# Designing an antibody Fv against NapD

The target is the chaperone NapD from Escherichia coli: MHTNWQVCSLVVQAKSERISDISTQLNAFPGCEVAVSDAPSGQLIVVVEAEDSETLIQTIESVRNVEGVLAVSLVYHQQEEQGEETP

The starting Fv, with heavy (HC) and light (LC) chains each numbered sequentially: VH: EVQLVESGGGLVKPGGSLRLSCAASGFTFSDNIMHWVRQTPEKRLEWVATILPSGRNTYFPDSVKGRFTISRDNAKNSLYLQMNSLRAEDTAVYYCARHSFPFTPDGIEQDVVWGQGTTVTVSS VL: DIVMTQTPLSLSVTPGQPASISCKSSQRQSPLAVYDPLNWYLQKPGQSPQLLIYYASNRASGVPDRFSGSGSGTDFTLKISRVEAEDVGVYYCMQDGLVSGTFGGGTKVEIK

Predicted structure:
């Protein structure tokens, strides 16, 4: 079953002392990988992919709910066009 | 000083295979996103592959998906591109690139450094 | 598929005069995104590309302030306030999705 594949990148702001643990938790989420992190500034760049927008949103919410996460901001969002459309 | 040195290019027949390497130095290789980008004889630039720092996740455009594989050896500071089922349209100069995100008090910056390239020619 | 269209295809500029290059994307980013993921590169003759502008308007490290980027959504512009001989080369815009990317076709800048 084909779906509307989703890829986005996020900036995650978090407590500095929590960066290592948060990175471990985020890397365990399906479709989610911490691409870059910086403990002194409390920031991470996270790539998320999912089979549809509903799943993507649920993953973003799960990221937002990790203890020590202070903010989640969208940086880039790309979705594949559905179906059989041609240019 | 960041340095990226590509190697492994050459002449190959259609349907053949090549493995490109990129030796990295001057930065913490395991912390960085790495890409392959190619430049065709017509001077068009095309993204070819991306690998995240862990090596677990890789990404490709449809034009090479299923034919190309990207990998990294973080212990050897090395990036690889395995190219199979090569076609004439894969003829290009192949660059590796390091994508970093310097964090500052004012936000997240970008820095992208490209190597010198290695030439792949796919021809009968 | 995302298409990045650059205009003009080439420029011939008198030294010290300004230059302007347009880049248009076929696909708009989310209005909620905190950055426009549009980069500009310069490839000087015989060299690999070098990053000039990231996030539409931020100069990369070491890039002179005569280079500036602007725009949002689908329409982006690179300006060179006073072209110098060292600015000769091909300029590329790129929509950089971090794990995907699309380049424009390039704009060749020459000194006349």
């Amino acid at each position: 079953m084909h779906t509307n594949w989703q890829v986005c990148s996020l900036v995650v702001q978090a407590k500095s002392e929590r960066i290592s643990d948060i990175s471990t938790q985020l890397n365990a989420f399906p479709g989610c990988e911490v691409a870059v992190s910086d403990a002194p500034s409390g920031q991470l760049i996270v790539v998320v992919e999912a089979e549809d927008s509903e799943t993507l949103i649920q993953t973003i919410e799960s990221v937002r709910n990790v203890e020590g996460v202070l903010a989640v901001s969208l940086v880039y969002h790309q979705q594949e066009e559905q179906g059989e459309e041609t240019p | 000083e960041v340095q990226l040195v590509e190697s492994g290019g050459g002449l190959v027949k259609p349907g053949g295979s090549l493995r490109l390497s990129c030796a990295a130095s001057g930065f913490t290789f395991s912390d960085n996103i790495m890409h392959w980008v190619r430049q065709t004889p017509e001077k068009r630039l095309e993204w070819v592959a991306t690998i995240l720092p862990s090596g677990r996740n890789t990404y490709f455009p449809d034009s090479v998906k299923g034919r190309f594989t990207i990998s990294r050896d973080n212990a050897k500071n090395s990036l690889y591109l395995q190219m199979n089922s090569l076609r004439a349209e894969d003829t290009a100069v192949y660059y590796c690139a390091r994508h970093s995100f310097p964090f500052t008090p004012d936000g997240i910056e970008q820095d992208v450094v490209w190597g010198q390239g290695t030439t792949v020619t796919v021809s009968s | 598929d995302i298409v990045m269209t650059q205009t003009p295809l080439s420029l011939s500029v008198t030294p010290g005069q300004p230059a302007s290059i347009s880049c248009k994307s076929s696909q708009r980013q989310s209005p909620l995104a905190v950055y426009d993921p549009l980069n500009w590169y310069l490839q000087k003759p015989g060299q690999s590309p070098q990053l000039l502008i990231y996030y539409a308007s931020n100069r990369a490290s070491g890039v002179p302030d005569r280079f500036s980027g602007s725009g949002s959504g689908t329409d982006f512009t690179l300006k060179i306030s006073r072209v110098e001989a060292e600015d000769v080369g091909v300029y590329y815009c790129m929509q950089d999705g971090l794990v995907s990317g699309t380049f424009g076709g390039g704009t060749k800048v020459e000194i006349k």

Every structure and binding outcome here comes from computation rather than experiment.

## Trial 1

Q: In the starting design, the first template, HC F103 in CDR-H3 rests against target V36, D38 and Q43. What does HC F103L do?

A: The predicted effect is negative. Leucine touches target D38 and S41 but gives up V36 and Q43. The broad aromatic ring probably spans this patch more readily than a smaller, branched side chain.

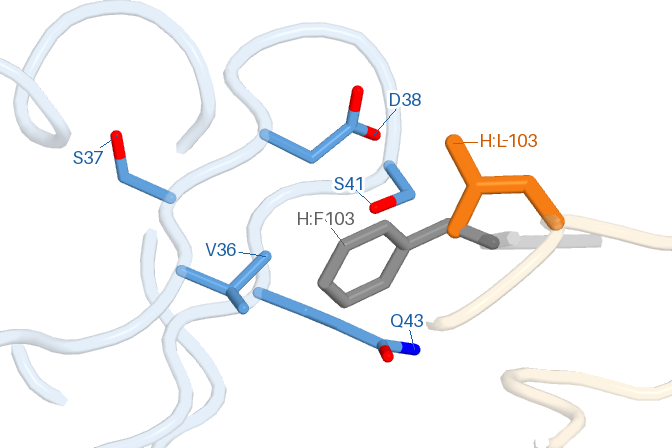
HC F103L beside target V36, S37, D38, S41 and Q43, with the old side chain gray, the new one orange and target residues blue. The close-ups each come from a single predicted structure, whose polar contacts are dashed; the description keeps to bonds found in a majority of the models.

## Trial 2

Q: LC A33 in CDR-L1 only grazes target L74 and V75, while HC F103 covers target V36, D38 and Q43. How does HC F103L/LC A33L fare?

A: It is predicted to impair binding. HC L103 moves to target V11 and I45, and LC L33 meets target L74, Y76 and H77. LC Q29 and V34 lose their hydrogen bonds to the target backbone, which may outweigh the new packing.

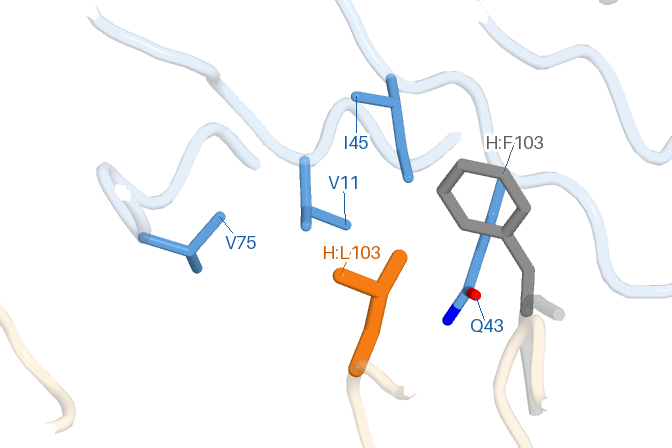
HC F103L near target V11, Q43, I45 and V75, with the old binder overlaid on the new pose.

## Trial 3

Q: LC V34 in CDR-L1 touches target S73 and V75 and shares a backbone hydrogen bond with target L74. What follows from LC V34I?

A: Predicted affinity is higher, and this becomes the template. Isoleucine keeps those contacts and also reaches target V11. Its extra carbon likely extends the hydrophobic contact without disturbing the backbone pairing.

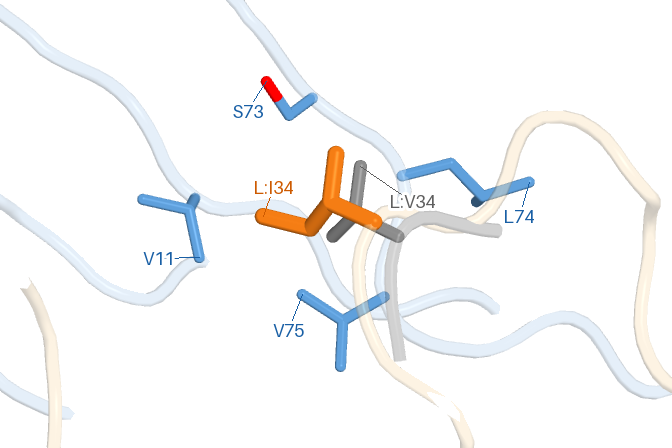
LC V34I with target V11, S73, L74 and V75.

## Trial 4

Q: HC F103 now contacts target V36, S37, D38 and Q43, and LC A33 contacts target L74. What does HC F103L/LC A33L do here?

A: The pair is predicted to be harmful. LC L33 lies along target L74 through H77, and HC L103 meets target Q43 and I45. The binder shifts and HC I108 leaves target V11, Q43 and I45, suggesting that CDR-L1 gains at the expense of CDR-H3.

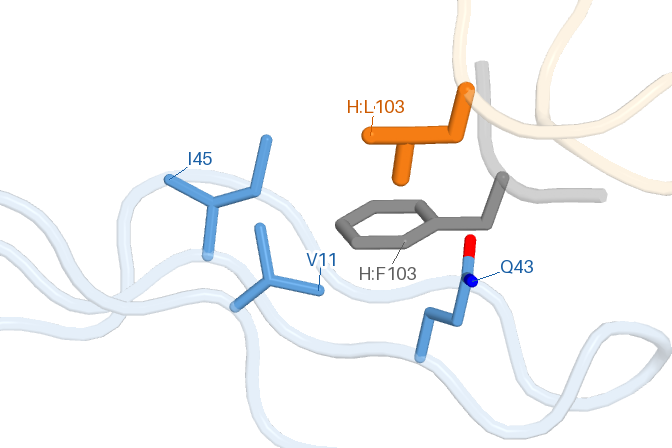
HC F103L near target V11, Q43 and I45, with the old binder superposed on the new pose.

## Trial 5

Q: What if HC F103L alone removes this template's ring from target V36, S37, D38 and Q43?

A: Predicted affinity is much lower. Leucine contacts target Q13 and Q43, while HC F101 loses target V36 and HC I108 loses target Q43. The ring appears to help seat its neighbours in the loop. HC D31 also approaches target D38, a possible repulsion.

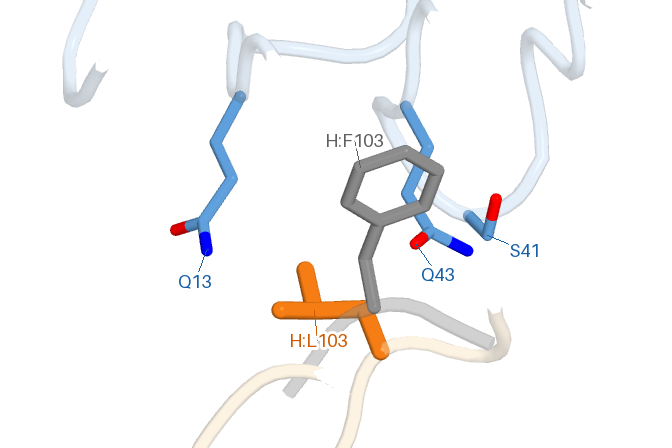
HC F103L near target Q13, S41 and Q43, with the old binder fitted to the new pose.

## Trial 6

Q: LC P37 in CDR-L1 sits against target Y76. How does LC P37M compare?

A: The substitution is predicted to impair binding. Methionine touches target V75 instead, and LC Q29 loses both target Y76 and its hydrogen bond to the target H77 backbone. Proline's rigid ring may hold the loop in a shape that suits this strand.

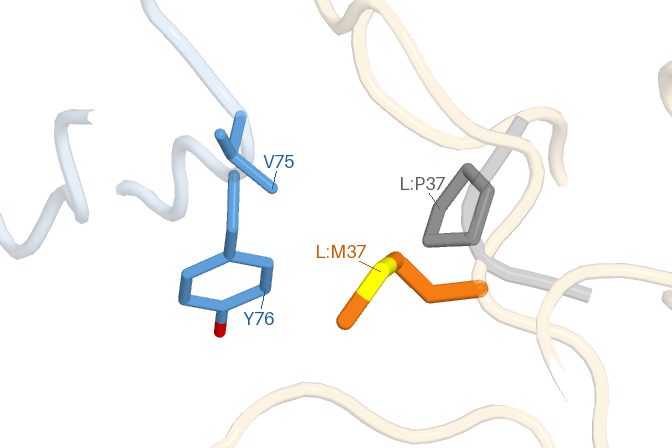
LC P37M beside target V75 and Y76.

## Trial 7

Q: LC A33 touches target L74. What happens when LC A33S adds a hydroxyl?

A: Predicted affinity is lower. Serine hydrogen-bonds to the target V75 backbone, but LC Q29 loses its bond to target H77 and LC I34 leaves target S73. The new bond probably does not repay those losses and the cost of stripping water from a hydroxyl.

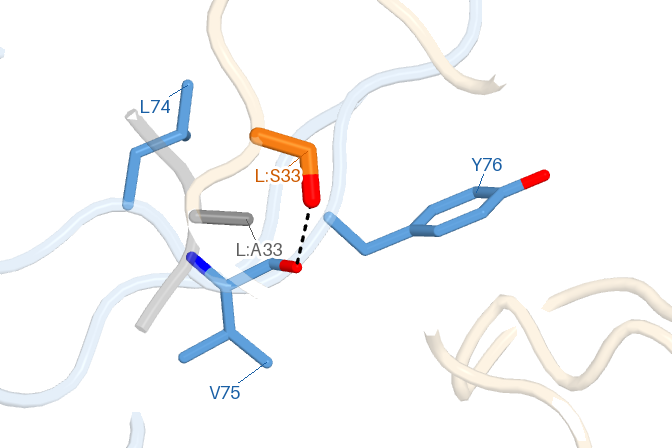
LC A33S with target L74, V75 and Y76.

## Trial 8

Q: In CDR-L1, LC Q29 touches target Y76 and hydrogen-bonds to the target H77 backbone, while LC A33 touches target L74. What does LC Q29E/LC A33S do?

A: The predicted effect is strongly negative. The binder shifts, and although LC S33 bonds to the target V75 backbone, LC E29 abandons glutamine's contacts and lies near target E85. Glutamate's side chain cannot donate a hydrogen bond and faces a like charge, which plausibly adds to serine's cost.

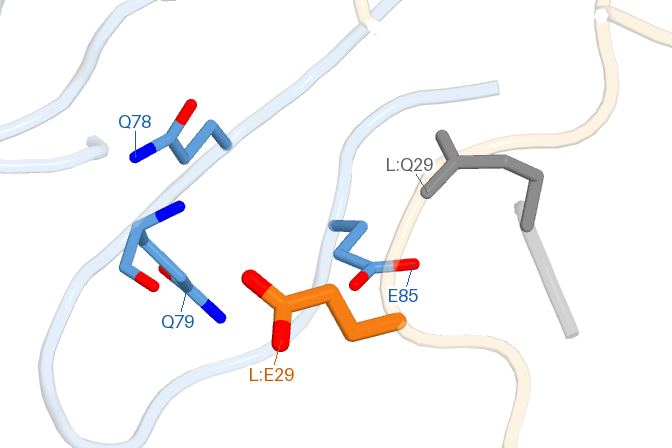
LC Q29E near target Q78, Q79 and E85, with the old binder overlaid on the new pose.

## Trial 9

Q: In CDR-L3, LC Q95 brushes target Y76, and LC G97 brushes target S9 and Y76. What comes of LC Q95Y/LC G97Y?

A: Together they are predicted to be harmful. LC Y97 reaches target H77 and Q78, but LC Y95 finds no lasting partner and LC Q29 loses target Y76. Two large rings may crowd the neighbouring loops, though their effects cannot be separated.

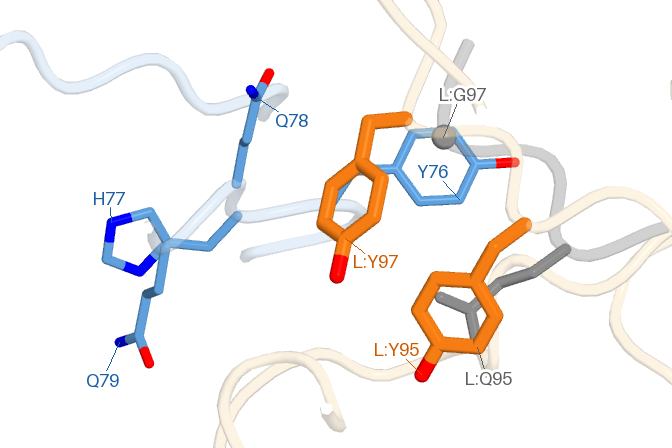
LC Q95Y/LC G97Y with target Y76, H77, Q78 and Q79.

## Trial 10

Q: HC G107 in CDR-H3 skims target Q43, and LC A33 rests on target L74. How does HC G107T/LC A33S fare?

A: The predicted effect is negative. HC T107 gains a backbone hydrogen bond with target Q43, but LC S33 only grazes target L74 through Y76, and LC I34 loses target V75. Serine is unfavorable alone, so threonine's own effect remains uncertain.

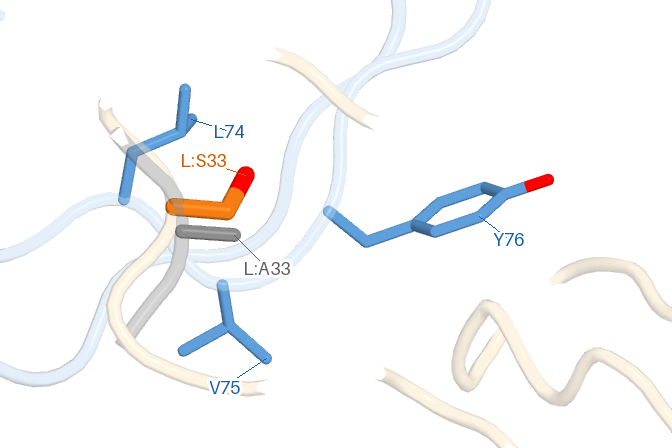
LC A33S near target L74, V75 and Y76.

## Trial 11

Q: HC N57 in CDR-H2 touches and hydrogen-bonds to target E33, while LC S30 in CDR-L1 hardly reaches target L74. What does HC N57S/LC S30D do?

A: The pair is predicted to improve binding, and both enter the template. HC S57 keeps the hydrogen bond with a shorter side chain. LC D30 contacts target L74 and H77 and hydrogen-bonds to the histidine, a natural partner for a carboxylate. Either change could contribute.

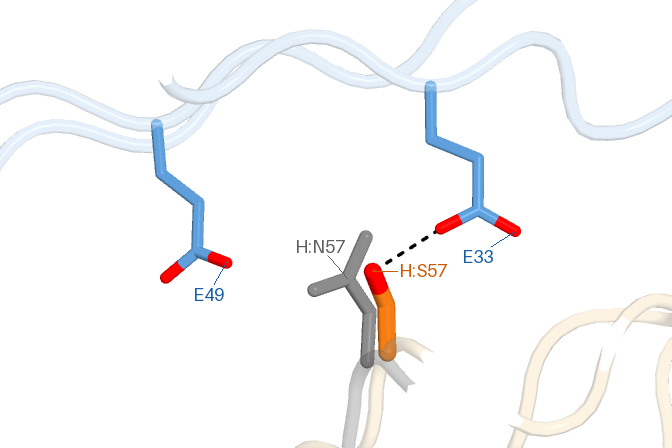
HC N57S beside target E33 and E49.

## Trial 12

Q: HC S54 in CDR-H2 hydrogen-bonds to target E33, and LC Q95 now leans on target Y76. What is the effect of HC S54Y/LC Q95L?

A: Predicted affinity is lower. HC Y54 merely skims target N27, E33 and V34, and LC L95 scarcely touches target Y76. New hydrogen bonds from HC R56 to target N27 apparently fail to replace what the original side chains supply.

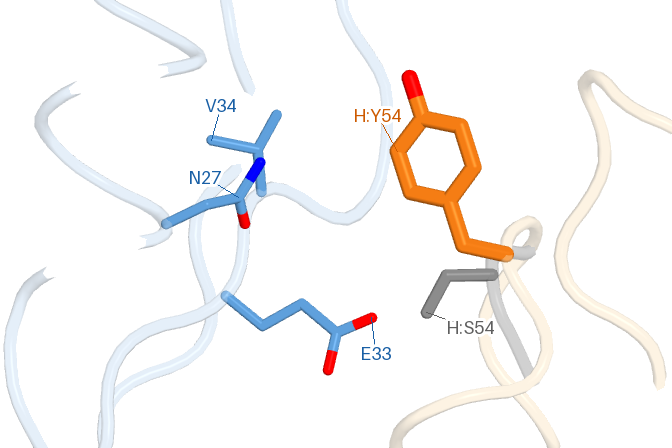
HC S54Y with target N27, E33 and V34.

## Trial 13

Q: HC S57 hydrogen-bonds to target E33. What happens when HC S57N restores asparagine, with LC D30 still present?

A: The reversal is predicted to be harmful, so serine itself matters in this template. Asparagine makes the same bond, leaving no clear local explanation. Farther away, HC F101 loses target V36 and HC I108 loses target V11 and Q43, hinting at altered seating of the heavy chain.

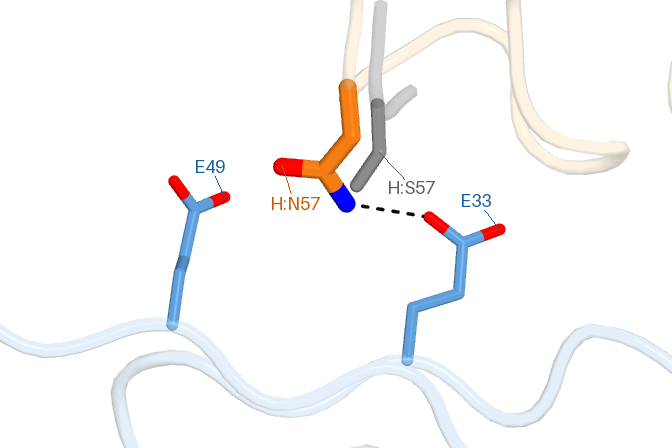
HC S57N beside target E33 and E49.

## Trial 14

Q: LC Y35 in CDR-L1 contacts target V75, and LC V99 in CDR-L3 contacts target V47. How does LC Y35V/LC V99Y compare?

A: It is predicted to be harmless but no better, so the template stays. LC V35 retains target V75. LC Y99 touches target V7, C8, V47 and Y76 and hydrogen-bonds to the V7 backbone. Losses elsewhere, including those of HC I108 with target V11 and Q43, may cancel these gains.

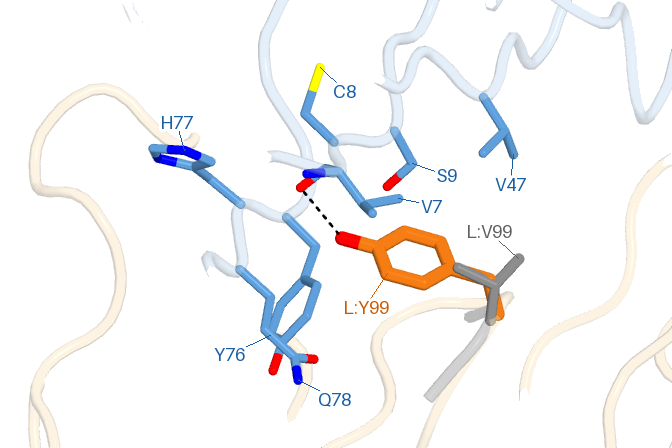
LC V99Y among target V7, C8, S9, V47 and Y76.

## Trial 15

Q: HC P102 in CDR-H3 has no persistent target contact, and LC A33 touches target L74. What does HC P102K/LC A33L do?

A: The predicted effect is positive, and both are carried forward. LC L33 spreads across target L74, V75 and Y76, while HC K102 also lacks a stable partner. Broader hydrophobic packing plausibly outweighs the contacts LC Q29 loses, but lysine could act through charge or loop flexibility, so neither earns sole credit.

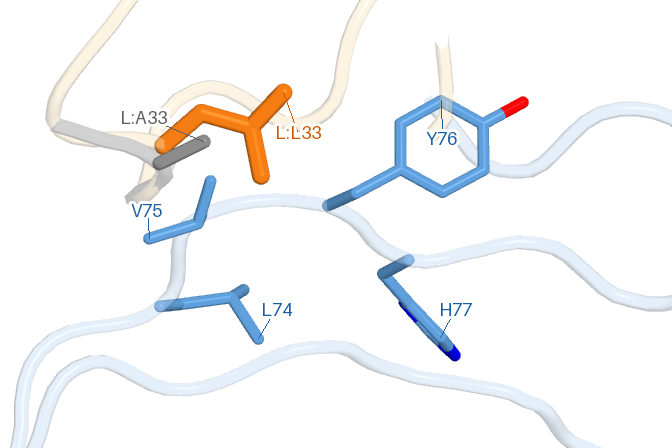
LC A33L along target L74, V75, Y76 and H77.

## Trial 16

Q: HC R56 in CDR-H2 now forms a salt bridge with target E33, and HC F103 covers target V36, D38, Q43 and I45. What follows from HC R56Y/HC F103H?

A: The pair is predicted to impair binding severely. HC Y56 makes no lasting contact. HC H103 hydrogen-bonds to target Q43 and keeps I45, but leaves V36 and D38. HC L52 also loses target E33 and V47. Removing both a charge pair and nonpolar packing likely explains the large drop.

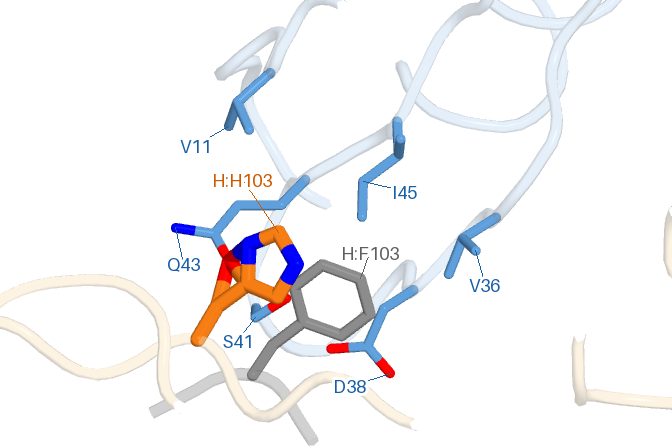
HC F103H among target V36, D38, Q43 and I45.

## Trial 17

Q: With HC S57 bonded to target E33 and HC F103 against target V36, D38, Q43 and I45, how does HC S57N/HC F103L fare?

A: Predicted affinity is about unchanged, and the template stays. Asparagine keeps the bond, while leucine holds all the ring's partners and adds target L44. Each substitution is unfavorable in an earlier template, so context matters, and covering this patch may count for more than aromaticity itself.

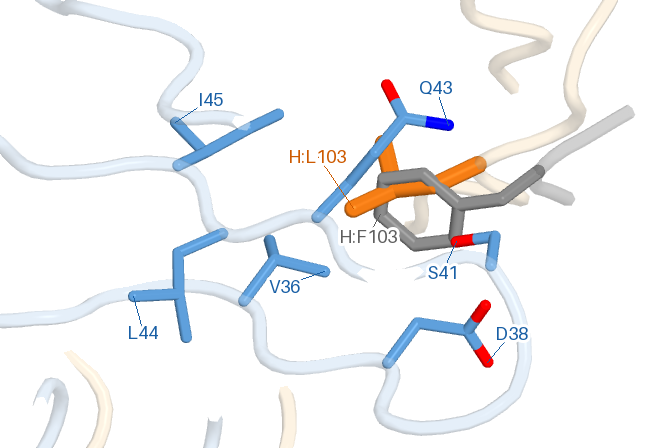
HC F103L with target V36, D38, Q43, L44 and I45.

## Trial 18

Q: LC D96 in CDR-L3 makes only glancing contact with target Y76. What does LC D96L do?

A: It is predicted to be harmful. Leucine finds no steady partner, LC Y35 loses target V75, and LC P37 loses target Y76. Aspartate may support the arrangement of the light-chain loops despite offering little direct contact.

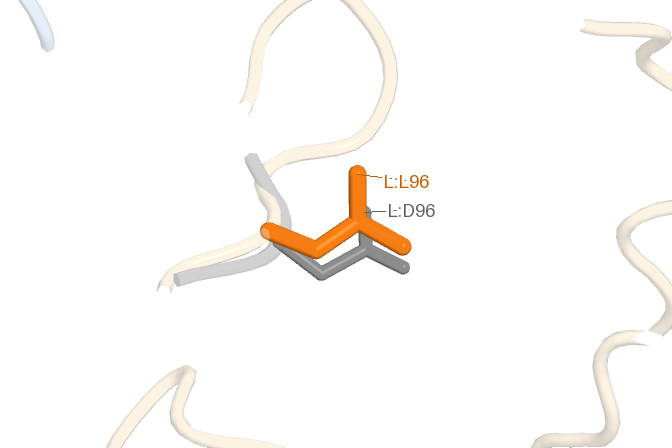
LC D96L, with no target residue near enough to draw.

## Trial 19

Q: LC P37 rests on target Y76, and LC V99 on target V47. What is the effect of LC P37L/LC V99T?

A: Predicted affinity is lower. Both new residues keep those partners, but LC D30 loses its hydrogen bond to target H77 and HC I33 leaves target A35. A looser CDR-L1, or a hydroxyl against nonpolar target V47, could be responsible.

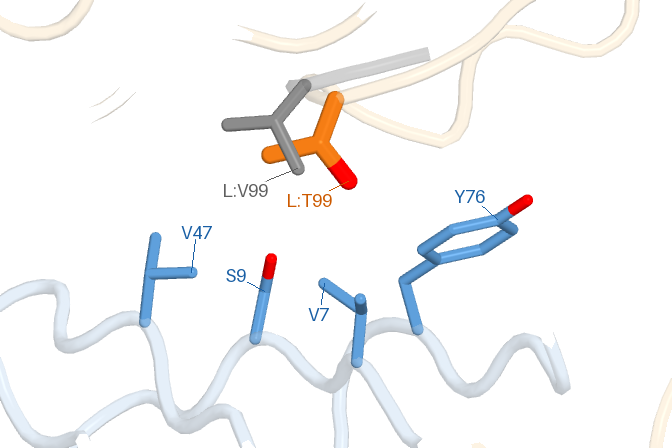
LC V99T near target V7, S9, V47 and Y76.

## The final design and what NapD favors

The best design carries HC N57S/HC P102K/LC S30D/LC A33L/LC V34I. Its interface is modelled with confidence, and its predicted binding is far better than that of the starting Fv.

Its sequence: VH: EVQLVESGGGLVKPGGSLRLSCAASGFTFSDNIMHWVRQTPEKRLEWVATILPSGRSTYFPDSVKGRFTISRDNAKNSLYLQMNSLRAEDTAVYYCARHSFKFTPDGIEQDVVWGQGTTVTVSS VL: DIVMTQTPLSLSVTPGQPASISCKSSQRQDPLLIYDPLNWYLQKPGQSPQLLIYYASNRASGVPDRFSGSGSGTDFTLKISRVEAEDVGVYYCMQDGLVSGTFGGGTKVEIK

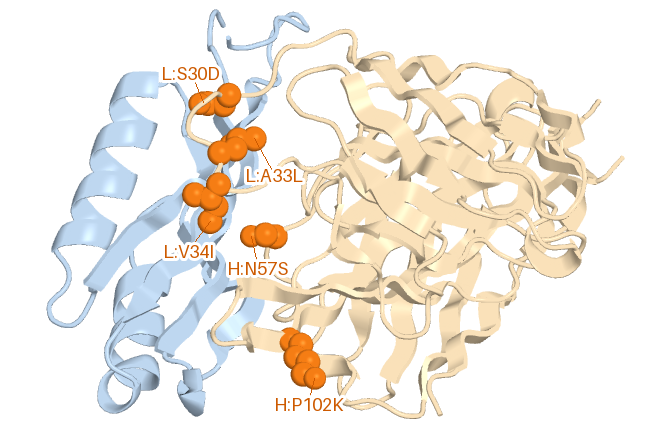
The final complex, with the target pale blue, the binder pale orange and side chains that differ from the start as orange spheres.

Along the target strand from S73 to H77, the predictions favor a largely hydrophobic CDR-L1. Isoleucine at LC 34, with its backbone bond to target L74 intact, has the most direct support. Leucine at LC 33 and an aspartate at LC 30 facing target H77 fit well, though each succeeds only as part of a pair. Proline is preferred at LC 37, against target Y76.

Around target E33, they favor small hydrogen-bond donors at HC 54 and 57 and a positive charge at HC 56. Nearby, nonpolar HC I33, L52 and P53 cover target A35, and LC V99 meets target V47. In CDR-H3, HC F101 and F103 cover target V36 and I45, with HC I108 on target V11. Phenylalanine is the most dependable choice at HC 103, where leucine is tolerated in only one combination.

The predictions argue against serine at LC 33 and against replacing LC P37 or D96. On the less direct evidence of paired substitutions, they also disfavor glutamate at LC 29, tyrosines at HC 54, HC 56, LC 95 and LC 97, and histidine at HC 103. Above all, they favor new contacts that leave the rest of the interface largely in place.